The target is a protein from Nymphaea colorata that contains a serine-threonine/tyrosine-protein kinase catalytic domain; the sequence used may be just one domain. Its site is a largely helical, hydrophobic surface with charged residues at the margins.

Target sequence: MAGQLSMKADVYSYGILLLEVFTGRKPTDEQFDGDFSLRQWVAEAFPVSISDVIDSHLLNENNITPSERSVAMNDLLVMIMEIGLSCSRVCPNERIDMKEVVVGLRRI

Starting design, a 73-residue minibinder: MSKKEERIAKAQAELRAFKERFKANLKANLLRFAEAGDPESSREPLRKIRSDLREFLEFILEHNKRVLEIRSQ

Backbone model:
């Protein structure tokens, strides 16, 4: 019991941190509250509008402008954010497990 | 600050430092991926991104285990 809950919490932590890094927004940012979370914001953009939530400083300051983003780049971002969302579902039983995370990372 | 709180604060500082290094590596490899013109040239930056994502996973797992151990003392 306790070990299973700890593994689900570990998966959750990883997922939220991926979302934080790629969006540049903390889960504690003022725009997020109990009714509208960082995860929900990303989930609403996924997958078609995922570029709308990606941290512009992650891409633009490294000379990756919107006009230079390819289909392959957008597909990469979608794959990574899918892992983050799959790890961070509200219900622990709906989260992917650690083995599934590793499998997902290998598909990247 | 108690010894327990001091150890947790140190672990949190190490997590922040790892996160900053992960972001820096990610930025560099995303740029290399964007500059690649074909799948062969994309292979190495993609491998680095995958490897860094896996290392981040492992670091988070060890970090959480360490914090739980400190709190259980």
């Amino acid at each position: 019991m306790a070990g299973q809950l700890s593994m689900k919490a570990d998966v959750y932590s990883y997922g939220i941190l991926l979302l934080e890094v790629f969006t540049g927004r903390k889960p504690t940012d003022e725009q997020f509250d109990g009714d509208f979370s960082l995860r929900q914001w990303v989930a609403e953009a996924f997958p078609v509008s995922i570029s709308d939530v990606i941290d512009s400083h992650l891409l633009n300051e490294n000379n990756i402008t919107p006009s230079e983003r390819s289909v392959a780049m957008n597909d990469l971002l979608v794959m990574i954010m899918e892992i983050g969302l799959s790890c961070s579902r509200v219900c622990p039983n709906e989260r992917i497990d650690m083995k599934e995370v590793v499998v997902g990372l290998r598909r990247i | 600050m108690s010894k327990k709180e001091e150890r947790i604060a140190k672990a949190q500082a190490e997590l922040r430092a790892f996160k900053e290094r992960f972001k820096a590596n990610l930025k560099a490899n995303l740029l290399r991926f964007a500059e690649a013109g074909d799948p062969e040239s994309s292979r190495e930056p993609l491998r680095k991104i995958r490897s860094d994502l896996r290392e981040f996973l492992e670091f988070i797992l060890e970090h959480n285990k360490r914090v739980l151990e400190i709190r259980s003392q």

The binder's first helix lies across target V21, L58 and M73, and its second runs from target I108 past L105 and Y14 to D10. All structures and outcomes here are computational predictions, untested by experiment. Each trial edits the baseline, meaning the best design so far, and is compared with it.

Trial 1. If the binder is given K19Y and L57K, it is predicted to bind far worse. K19 forms a salt bridge with target E20, while L57 rests against target Y14 and M98. The variant docks differently, with Y19 on target A72 and M73 and K57 paired with target D55. A charge plausibly suits the hydrophobic seat of L57 poorly, though neither edit is tested alone.

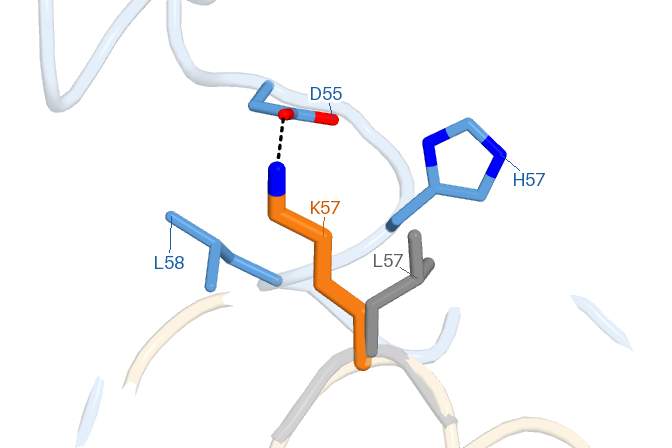
L57K near target D55, H57 and L58, baseline overlaid on the variant's pose, with the old side chain gray, the new orange and target residues blue. Here and below, any dashes link polar atoms that lie close in one sampled model; the description keeps to bonds found in a majority of the models.

Trial 2. With L46N, binding drops sharply, per model. L46, in the second helix, contacts target L76 and I108, whereas the variant has no reliable placement. Asparagine is probably too short and polar to replace that contact.

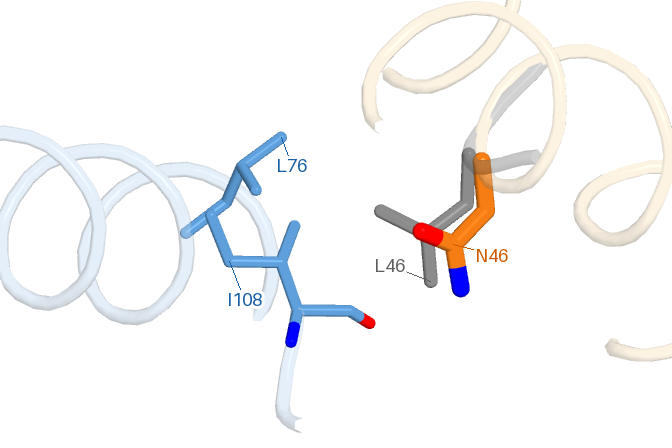
L46N overlaid on the baseline pose, with target L76 and I108.

Trial 3. Predicted binding with L61H worsens greatly. L61 lies against target D10 and M98; H61 meets target N62 in another binding mode. A polar ring may be a poor partner for the methionine.

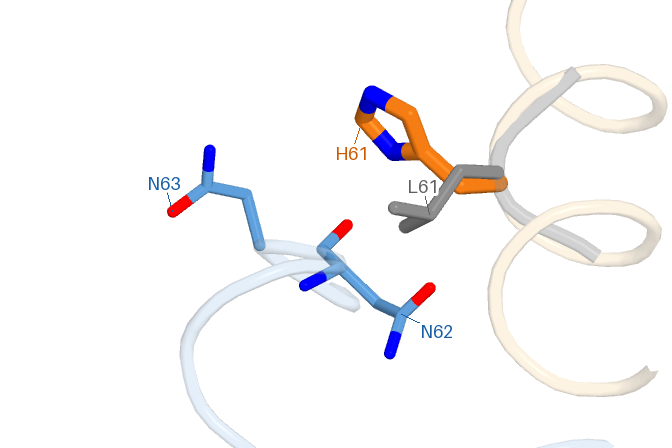
L61H with target N62 and N63, baseline overlaid on the variant's pose.

Trial 4. Given R54H and N64W, the binder is expected to bind much more weakly. R54 lies along target V102 and L105, N64 hydrogen-bonds to target D10, and the variant finds no dependable pose. Histidine has less reach than arginine and tryptophan is much bulkier than asparagine, so either could be responsible.

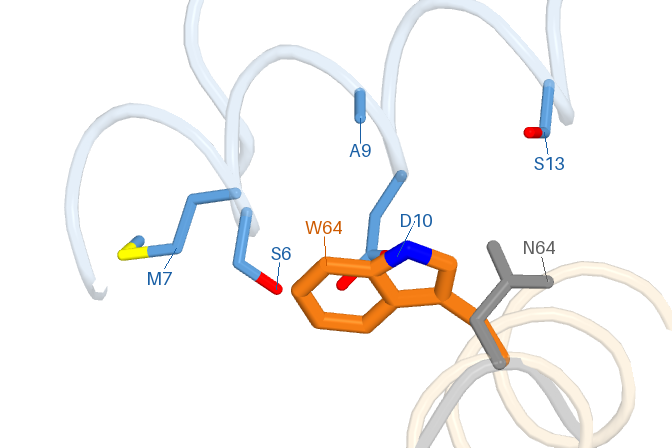
N64W overlaid on the baseline pose, with target S6, D10 and S13.

Trial 5. With K19V and L30R, binding falls steeply, per model. V19 touches target L17 but cannot keep the salt bridge to E20. R30 retains target L58, loses M73 and hydrogen-bonds to the backbone of target H57. The binder shifts, gaining contacts with target F22 and R69, while its K23, L26 and K27 lose theirs with target V21, F22 and L58. The new contacts apparently do not compensate.

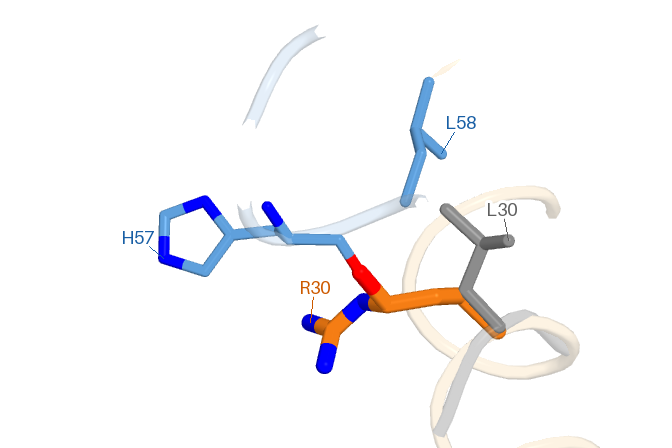
L30R with target H57 and L58, baseline overlaid on the variant's pose.

Trial 6. Predicted binding with L57F worsens markedly. The leucine's fit against target Y14 and M98 gives way to an uncertain pose. Phenylalanine is also hydrophobic, which suggests that size and shape matter here.

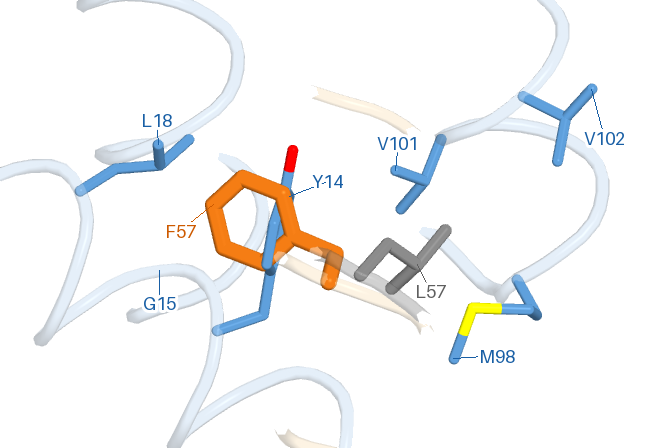
L57F overlaid on the baseline pose, with target Y14, L18 and M98.

Trial 7. If the binder carries L31I and L68Q, it is predicted to bind worse. L31 grazes target N63 and I31 has no persistent contact, while position 68 brushes target S6 before and after. Binder R54 also comes near the like-charged target R106. These peripheral changes do not clearly explain the loss.

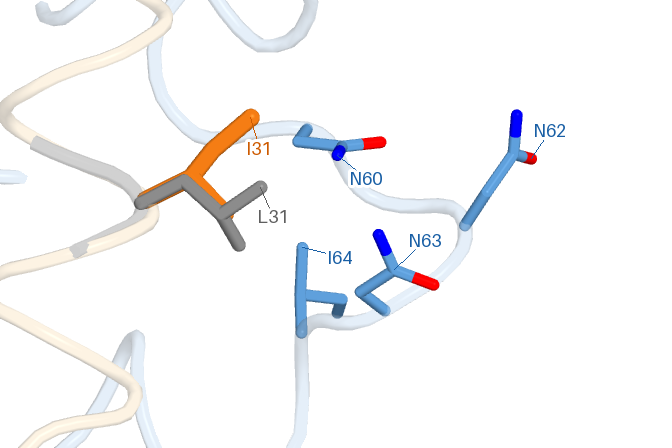
L31I with target N60, N62, N63 and I64.

Trial 8. With L46W and R50M, binding drops heavily, per model. L46 contacts target L76 and I108, and R50 lies on target L105 and hydrogen-bonds to the I108 backbone. The variant cannot be placed with confidence. Methionine cannot donate that bond, and tryptophan may crowd the site; their effects are not separated.

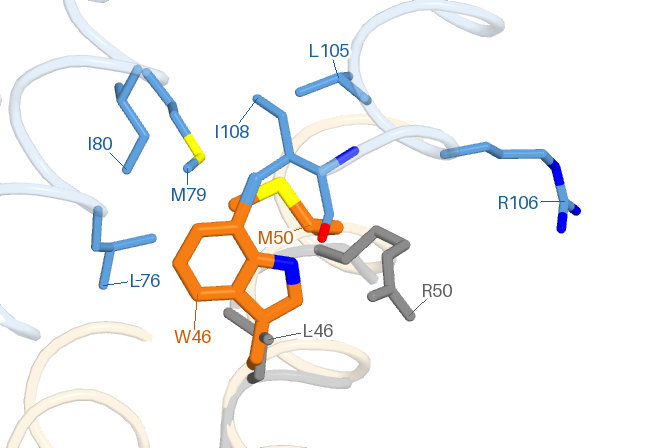
L46W and R50M with target L76, L105 and I108.

Trial 9. Predicted binding with L57V and L61I worsens greatly. Both leucines of the baseline meet target M98, and the variant has no well-defined pose. The β-branched replacements remain hydrophobic, but may fit this surface less well and favor a helix less.

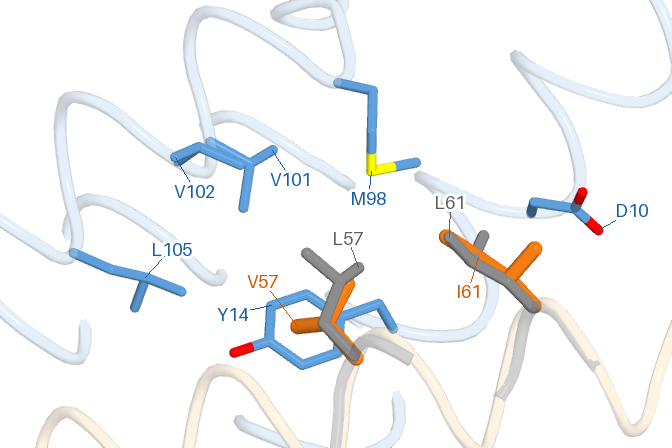
L57V and L61I overlaid on the baseline pose, with target D10, Y14 and M98.

Trial 10. Given K19R and F33I, the binder is expected to bind far worse. It docks in a new way: R19 exchanges target E20 for a salt bridge with D75 and a hydrogen bond to the A72 backbone. F33 covers target A72, M73 and L76, but I33 ends up at target Y14 and L17. Loss of the broad ring may contribute, though it is not isolated.

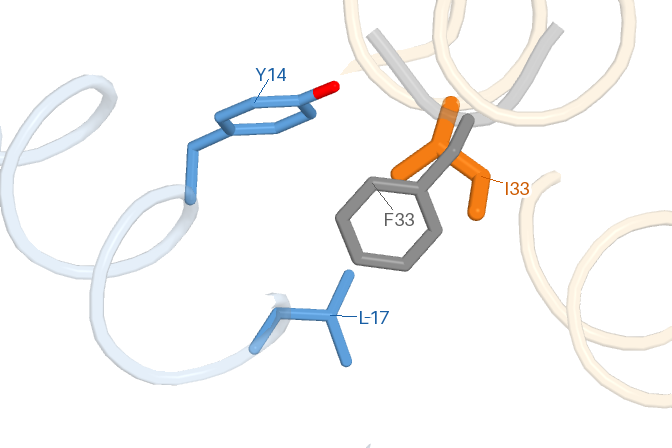
F33I with target Y14 and L17, baseline overlaid on the variant's pose.

Trial 11. With K23Q and L57V, binding declines sharply, per model. K23 rests on target V21 and L57 on target Y14 and M98; no trustworthy pose survives their replacement. L57V is shared with trial 9, which casts suspicion on the shorter valine without clearing K23Q.

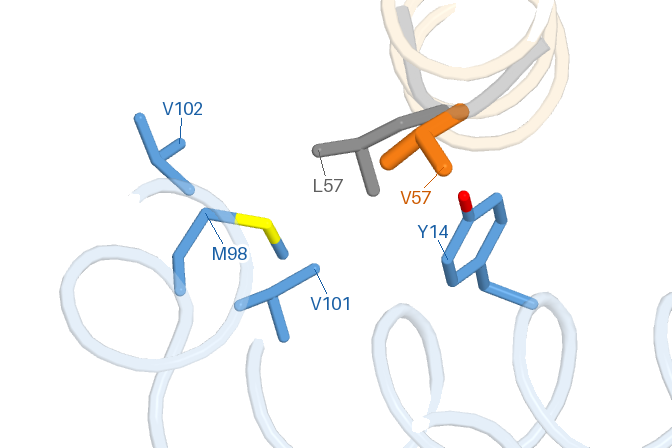
L57V overlaid on the baseline pose, with target Y14 and M98.

Trial 12. Predicted binding with K19R and L61F worsens severely. As in trial 10, the binder reorients and R19 pairs with target D75 rather than E20. F61 leaves target D10 and M98 for N63. Arginine may favor this other arrangement, or the ring may not fit beside M98.

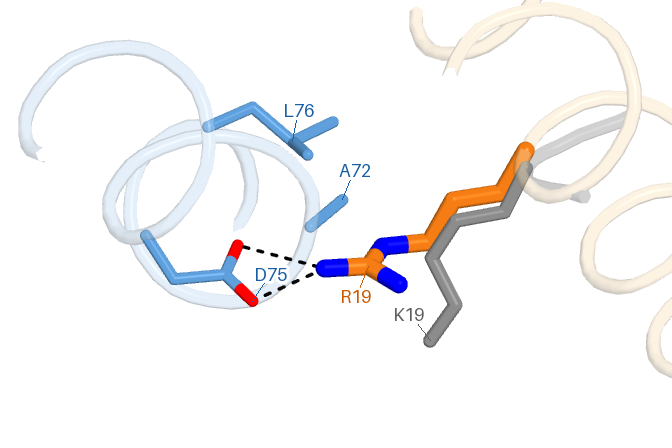
K19R with target A72, D75 and L76, baseline overlaid on the variant's pose.

Trial 13. If the binder is given L46R, it is predicted to bind better. R46 gives up the leucine's contact with target L76 and hydrogen-bonds to the backbone of I108, the last residue of the target chain shown. Unlike asparagine, arginine seems long enough to deliver a donor there. The gain comes despite binder R54 approaching target R106, and L46R enters the baseline.

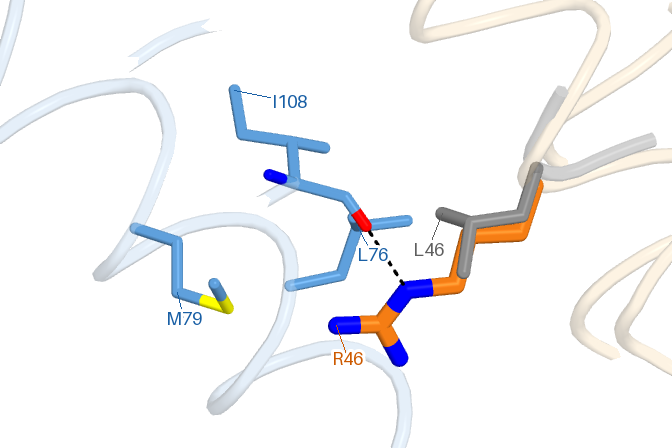
L46R with target L76, M79 and I108.

Trial 14. With K65R, binding holds about steady, per model. Neither side chain at this second-helix position engages the target consistently, and the charge is conserved. The baseline keeps K65.

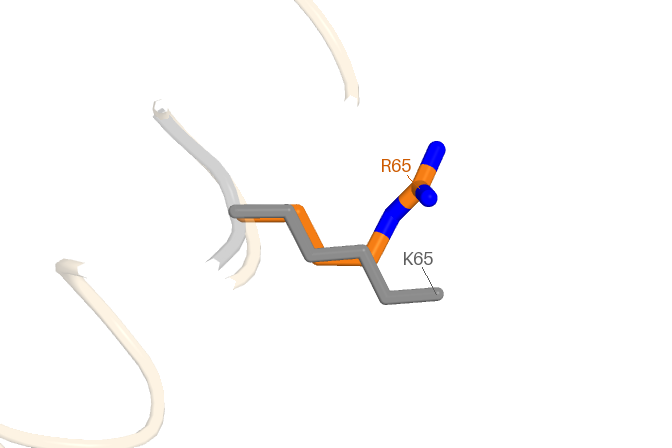
K65R, with no target residue close enough to be drawn.

Trial 15. Predicted binding with L26N and R46L worsens greatly. The variant has no credible pose, and lacks both the leucine facing target F22 and L58 and the arginine bonded to I108. Because R46L merely restores the starting residue, which supports a pose, the polar N26 against hydrophobic partners is the likely main cause.

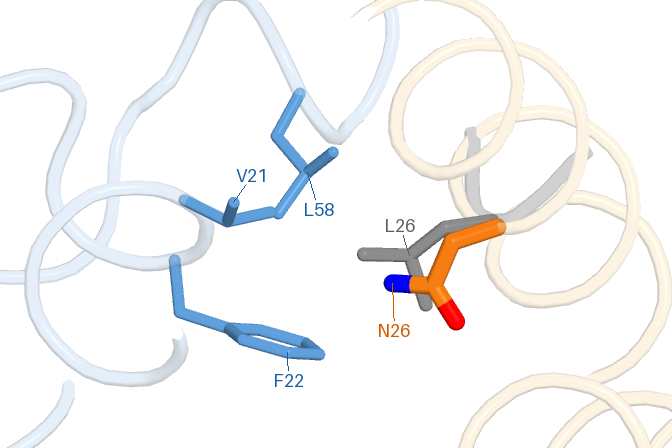
L26N with target V21, F22 and L58.

Trial 16. Given K23R and S42E, the binder is expected to bind better. R23 keeps the lysine's contact with target V21 and adds a salt bridge to target D55. E42 just reaches target A72, where serine has no lasting contact, and binder R54 is no longer close to target R106. The salt bridge is a plausible source of the gain, but the edits are only tested together. Both are carried forward.

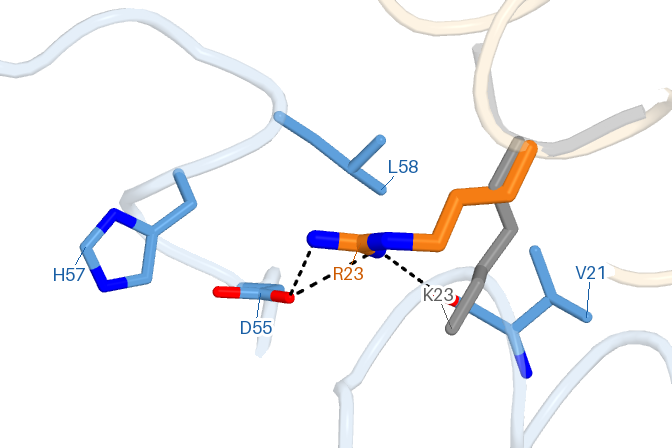
K23R with target V21, D55, H57 and L58.

The best design overall carries K23R, S42E and L46R. It has a confidently modelled interface and is predicted to bind far better than the starting design.

Final sequence: MSKKEERIAKAQAELRAFKERFRANLKANLLRFAEAGDPESEREPRRKIRSDLREFLEFILEHNKRVLEIRSQ

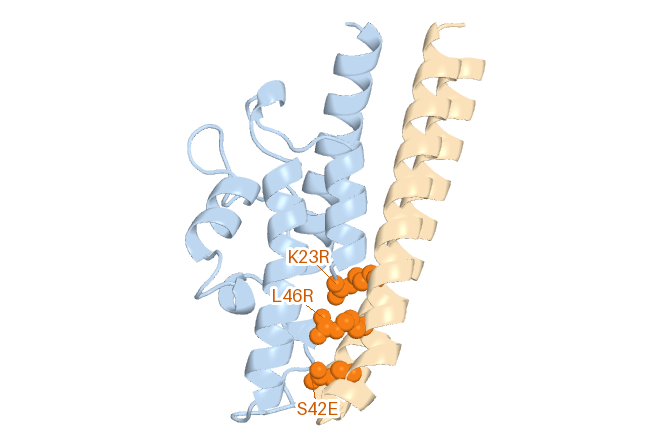
The final complex, target pale blue and binder pale orange, with side chains that differ from the start as orange spheres.

The predictions favor a hydrophobic center left intact. Binder L26, L30 and F33 cover target F22, L58, M73 and L76, while binder L57 and L61 sit around target M98. Leucine is preferred to asparagine at 26, phenylalanine at 57 and histidine at 61. Binder F22, L53, F56 and I60 add hydrophobic contacts, including those with target Y14, L17 and V21, but are never edited.

At the margins, the predictions favor polar side chains that can reach a partner: binder R46 and R50 at the backbone of target I108, R23 at D55 (tested with E42), K19 at E20 and N64 at D10. They disfavor asparagine at 46 and polar or bulkier residues in place of the central leucines. On the weaker evidence of paired edits, they also argue against β-branched residues at 57 and 61 and against replacing K19, R50, R54 or N64.